Client: What surface does this antibody Fv cover on the putative pterin-4-alpha-carbinolamine dehydratase of Thermosynechococcus vestitus?

Target: MAERLSPADIEAQLANLPGWKQVGDRLEQTFTFKDFLGSIAFVNRLVDPAEQAGHHPDLSISWNRVTVCLTTHDVGGITQKDIDLAKVISNLAVV

Starting Fv: VH: QVQLVQSGAEVKKPGSSVKVSCKASGGTLSDSAIHWVRQAPGQGLEWIGRIDTYLDVLNYNQKFKGRATITADKSTSTAYMELSSLRSEDTAVYYCARVDYYSRSNQMYWGQGTLVTVSS VL: QIQLTQSPSSLSASVGDRVTITCSASSSVVLVYWYQQKPGKAPKAWIYYTYRLASGVPSRFSGSGSGTDYTLTISSLQPEDFATYYCQQFDRYSWTFGGGTKVEIK

Consultant: It covers a largely helical face, an adjoining loop and the C-terminal tail. All structures and outcomes here are computed predictions, untested by experiment. Binder residues carry HC or LC for heavy or light chain, numbered sequentially along each; unprefixed residues are the target's.

Client: The first step takes HC Y to L at position 101 and S to W at 103. Does it gain or lose affinity?

Consultant: Neither; predicted affinity is about unchanged. Leucine trades F33 and R45 contacts for A41, tryptophan reaches I40 and N44, and HC Y102 releases D35, L37 and G38. Gains may offset losses. The start remains the current lead.

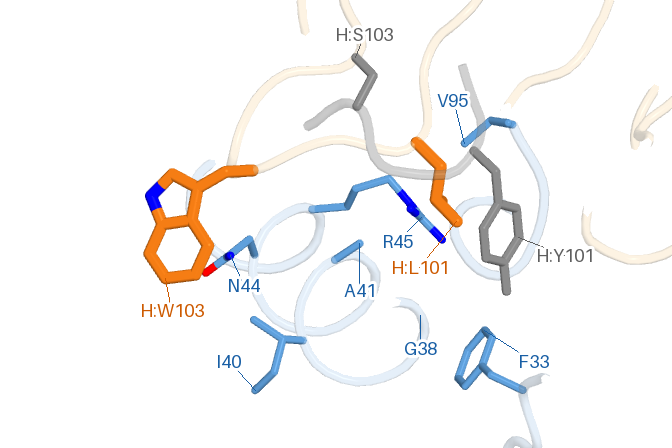
HC Y to L at 101 and S to W at 103 near F33, I40, A41 and N44, with old side chains gray, new orange and target blue. Dashes in these pictures mark polar contacts in a single prediction; only those that persist from model to model count as bonds in the text.

Client: What do LC V to D at position 30, Y to N at 51 and F to R at 90 do to the interaction?

Consultant: They tighten it greatly in the predictions, making a new lead. Aspartate keeps the V88 contact and adds a hydrogen bond to N91, which position 90 now only grazes. Position 51 hydrogen-bonds to Q52 instead of the D48 backbone. Polar partners may suit these target amides, but no edit earns separate credit.

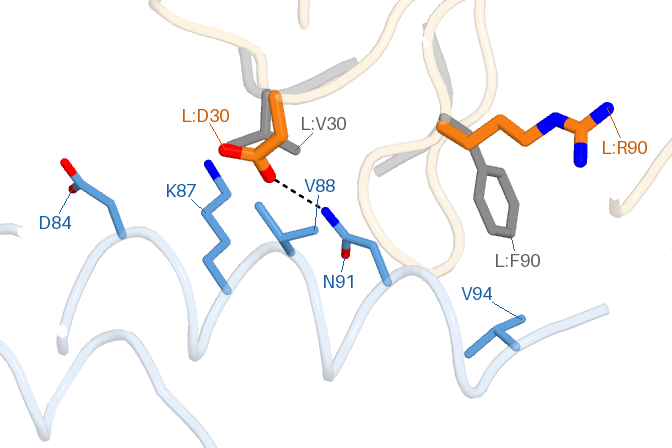
LC V to D at 30 and F to R at 90, near V88 and N91.

Client: Is HC Y to D at position 54 stronger or weaker than the current lead?

Consultant: About on par, as modelled, so it is not kept. A salt bridge with K34 replaces a hydrogen bond to its backbone, apparently an even trade.

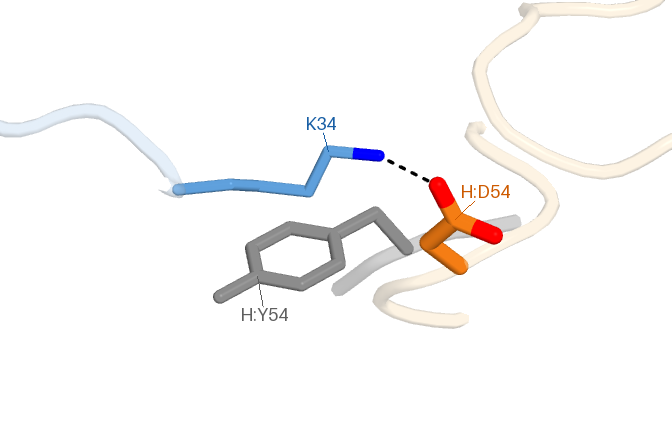
HC Y to D at 54, beside K34.

Client: Claim: LC R to W at position 92 leaves binding about equal. True or false?

Consultant: False; predicted binding is slightly worse. Tryptophan keeps the backbone bond to N91 and meets V94, but HC R50 and LC W95 lose contacts with V95, perhaps outweighing that gain.

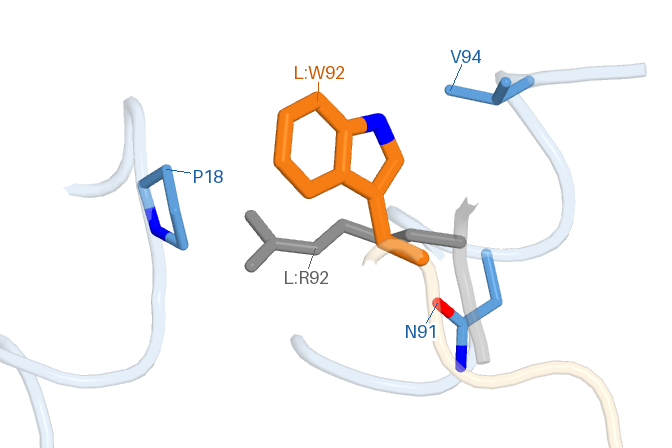
LC R to W at 92, near P18, N91 and V94.

Client: Would HC R to P at position 104, with LC D to V at 30 and Y to G at 93, compromise the hold?

Consultant: Unlikely; the predicted hold stays similar, and the lead stands. The edited positions lose a D48 salt bridge, an N91 hydrogen bond and most V94 contact. Valine's packing against K87 and N91, and a new HC D56 salt bridge with K34, may compensate.

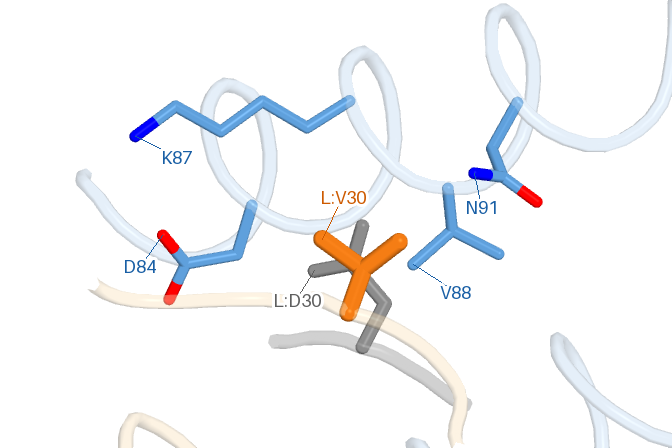
LC D to V at 30, near K87, V88 and N91.

Client: Would HC L to F at position 55 count as affinity-maturing?

Consultant: Yes, predicted affinity improves, and this becomes the lead. Leucine has no lasting contact, whereas phenylalanine rests against F33. Pairing aromatic rings seems worth the lost hydrogen bond from HC Y54 to the K34 backbone.

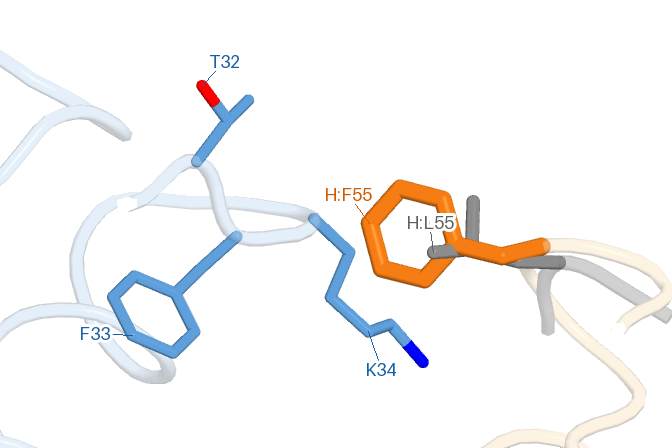
HC L to F at 55, near T32, F33 and K34.

Client: With HC Y to H at position 101 and LC D to N at 30, is affinity gained or lost?

Consultant: A slight gain is predicted, and both carry forward. Histidine leaves F33, K34 and G38 for V95, keeping the backbone bond to R45. Its smaller ring may make room for HC Y54, which gains F33 packing and hydrogen bonds with K34. Asparagine retains V88 but drops the N91 bond.

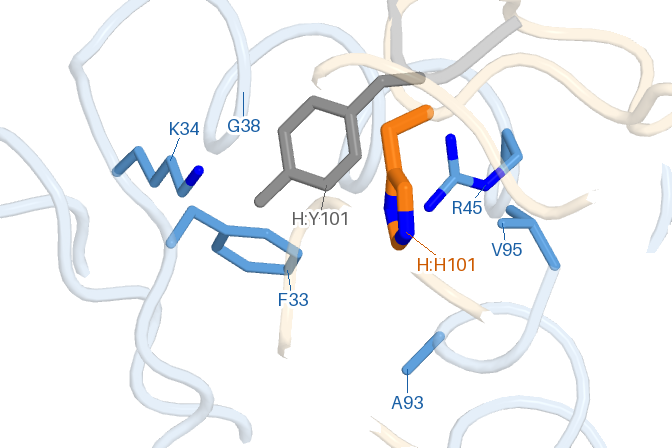
HC Y to H at 101, near F33, K34, R45 and V95.

Client: Say what HC H to Y at position 101 and LC A to E at 54 do to the interaction.

Consultant: They are predicted to loosen it. Tyrosine regains F33, K34 and G38, while HC Y54 loses its recent gains. LC position 54 has no stable contact either way, so I suspect competition between the tyrosines.

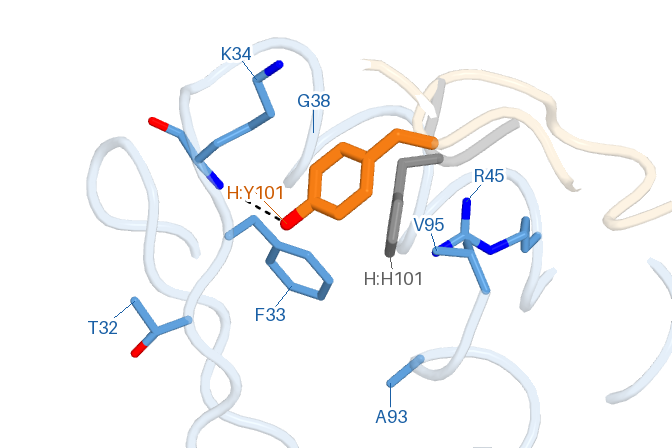
HC H to Y at 101, near F33, K34 and G38.

Client: Does LC Y to W at position 49 give a stronger or weaker binder?

Consultant: Neither, by prediction, so tyrosine stays. Tryptophan keeps P49 and L92 and adds R45, D48 and Q52, but hydrogen bonds from HC N106 to R45 and LC R92 to N16 disappear, possibly cancelling the benefit.

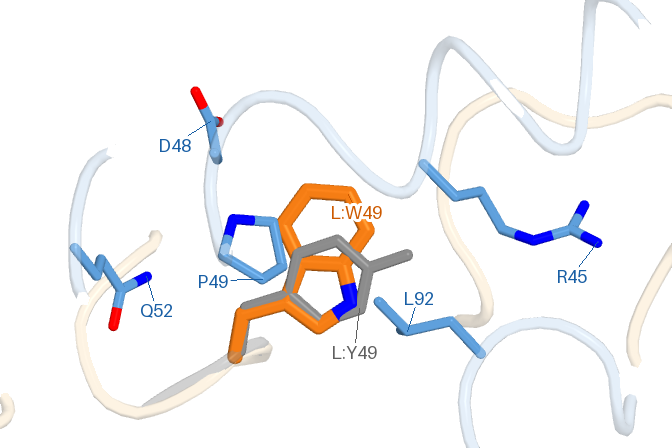
LC Y to W at 49, near R45, P49 and L92.

Client: True or false: with LC Y to E at position 49, binding about equals the current lead's?

Consultant: False; computed binding is worse. Glutamate still touches L92, but both it and LC L31 lose P49. This nonpolar patch probably prefers an aromatic ring to a charge.

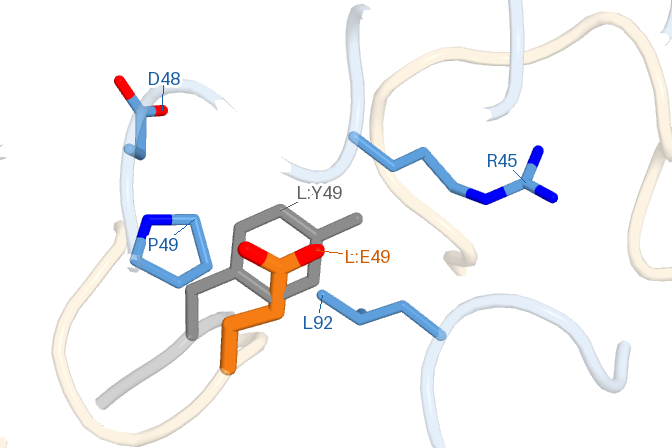
LC Y to E at 49, near D48, P49 and L92.

Client: Would HC M to Y at position 108 compromise the hold?

Consultant: Yes, a weaker hold is expected. Methionine makes no persistent contact, and tyrosine only brushes V95. Its bulk may disturb neighbors, since HC N106 loses its R45 hydrogen bond and LC L31 leaves P49.

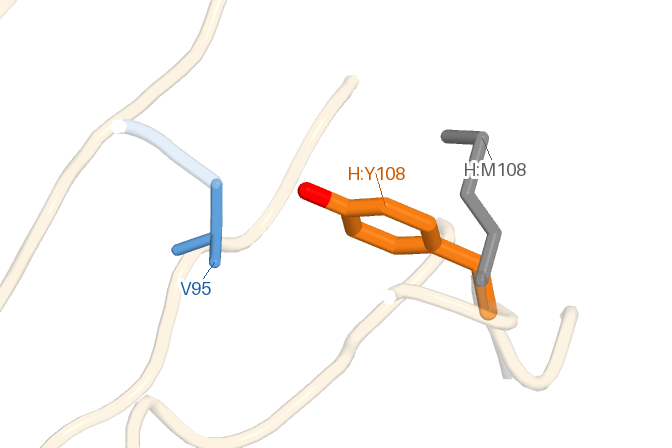
HC M to Y at 108, near V95.

Client: Would HC N to L at position 106 with LC N to H at 51 mature affinity?

Consultant: No, predicted affinity stays flat, and neither is kept. Leucine lies against R45 and L92 without asparagine's hydrogen bonds, while histidine preserves the Q52 bond. Packing may substitute for polar contact here.

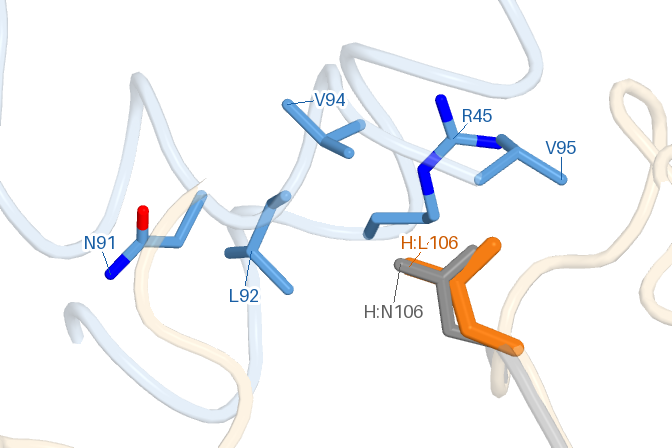
HC N to L at 106, near R45 and L92.

Client: Does LC R to L at position 92 gain or lose affinity?

Consultant: Neither, as computed, so arginine stays. Leucine gives up the N16 hydrogen bond and settles against S90 and N91. The backbone bond to N91 survives, as it does with tryptophan.

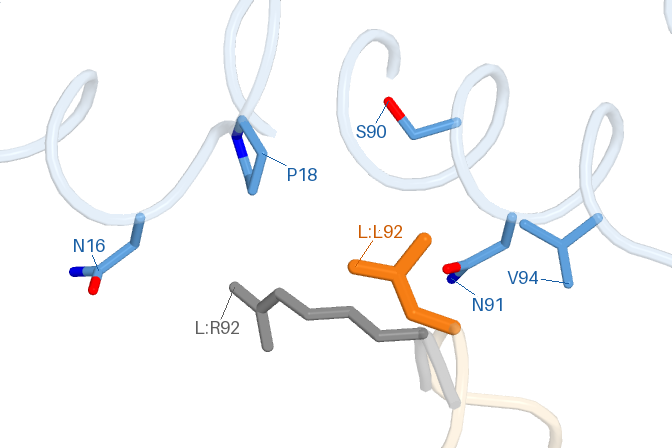
LC R to L at 92, near N16, S90 and N91.

Client: How does the interaction respond to HC H to Y at position 101, with LC N to Y at 30 and Y to G at 93?

Consultant: It loosens in the predictions. LC Y30 adds P49 and A53, but glycine, lacking a side chain, nearly abandons V94. HC Y101 again takes F33 and K34 contacts from HC Y54. Either loss could matter.

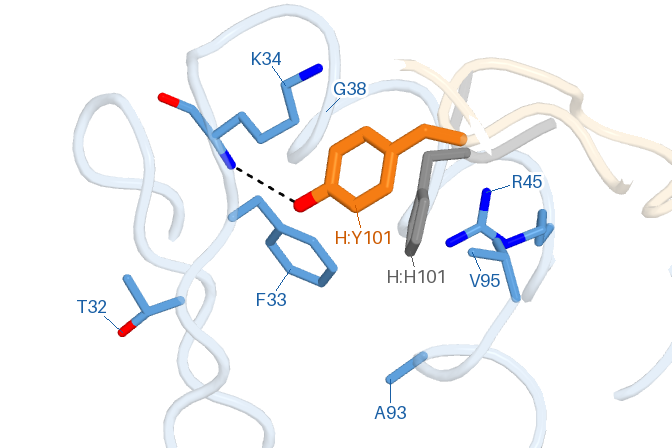
HC H to Y at 101, near F33, K34 and V95.

Client: Is the binder stronger or weaker with HC Y to R at position 102, HC R to S at 104 and LC R to T at 52?

Consultant: Far weaker, as modelled. HC R102 forms a salt bridge with D35 and keeps L37, but loses tyrosine's packing against D35 and G38. Serine still touches N44, threonine reduces the D48 salt bridge to a hydrogen bond, and LC R92 loses its N16 and N91 bonds. Lost ring packing and D48 charge pairing are plausible causes that this step cannot separate.

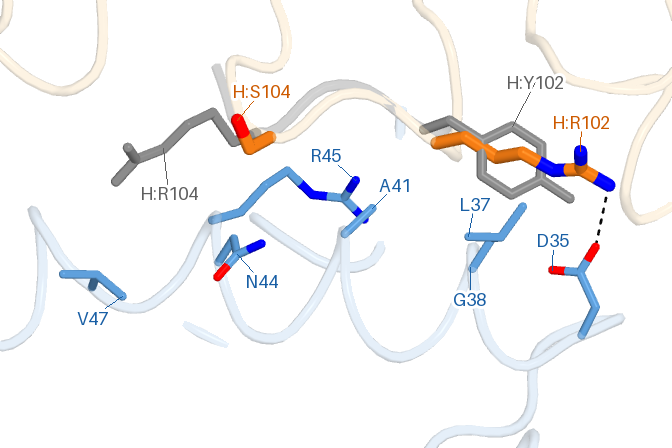
HC Y to R at 102 and R to S at 104, near D35, L37, G38 and N44.

Client: Claim: HC H to Y at position 101 with R to P at 104 matches the current lead. True or false?

Consultant: False; it is predicted to bind worse. Proline preserves the N44 contact, while tyrosine again engages F33 and K34 at HC Y54's expense. That recurring pattern implicates tyrosine, although the edit never appears alone.

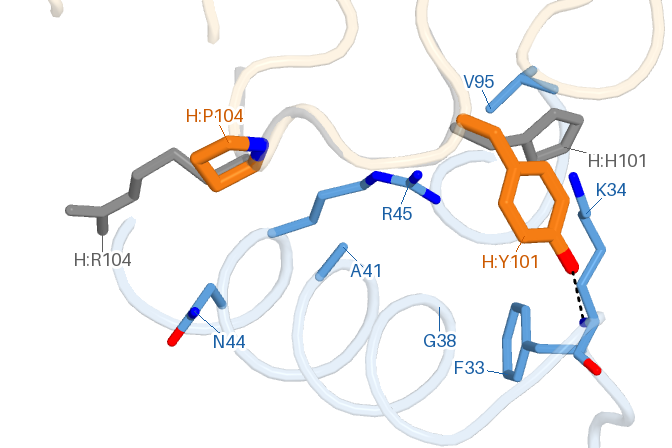
HC H to Y at 101 and R to P at 104, near F33, K34 and N44.

Client: Which design is best overall?

Consultant: The current lead, predicted to bind far better than the start. It carries HC F55 and HC H101, with LC N30, LC N51 and LC R90.

Its sequence: VH: QVQLVQSGAEVKKPGSSVKVSCKASGGTLSDSAIHWVRQAPGQGLEWIGRIDTYFDVLNYNQKFKGRATITADKSTSTAYMELSSLRSEDTAVYYCARVDHYSRSNQMYWGQGTLVTVSS VL: QIQLTQSPSSLSASVGDRVTITCSASSSVNLVYWYQQKPGKAPKAWIYYTNRLASGVPSRFSGSGSGTDYTLTISSLQPEDFATYYCQQRDRYSWTFGGGTKVEIK

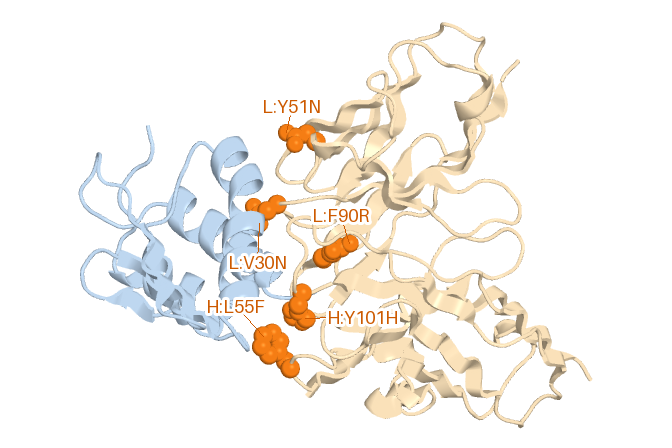
The final complex, with target pale blue, binder pale orange and side chains differing from the start as orange spheres.

Client: What does this target want from a binder?

Consultant: The predictions favor aromatic rings on its nonpolar patches: HC F55 against F33, tyrosine or tryptophan at LC 49 against P49 and L92, and probably HC Y102 over L37 and G38. Histidine at HC 101 seems to let HC Y54 engage the loop.

They also favor polar residues at LC 30, 51 and 90 as a group, including a hydrogen-bond partner for Q52, and probably a positive charge at LC 52 facing D48. At the tail, HC H35 and HC R50 hydrogen-bond to the V95 backbone, while HC A33, HC V99 and LC W95 pack around it.

They argue against glutamate at LC 49, tyrosine at HC 108, restoring tyrosine at HC 101, replacing HC Y102, HC R104 and LC R52 together and, mildly, tryptophan at LC 92. Judge each new contact alongside those its neighbors lose.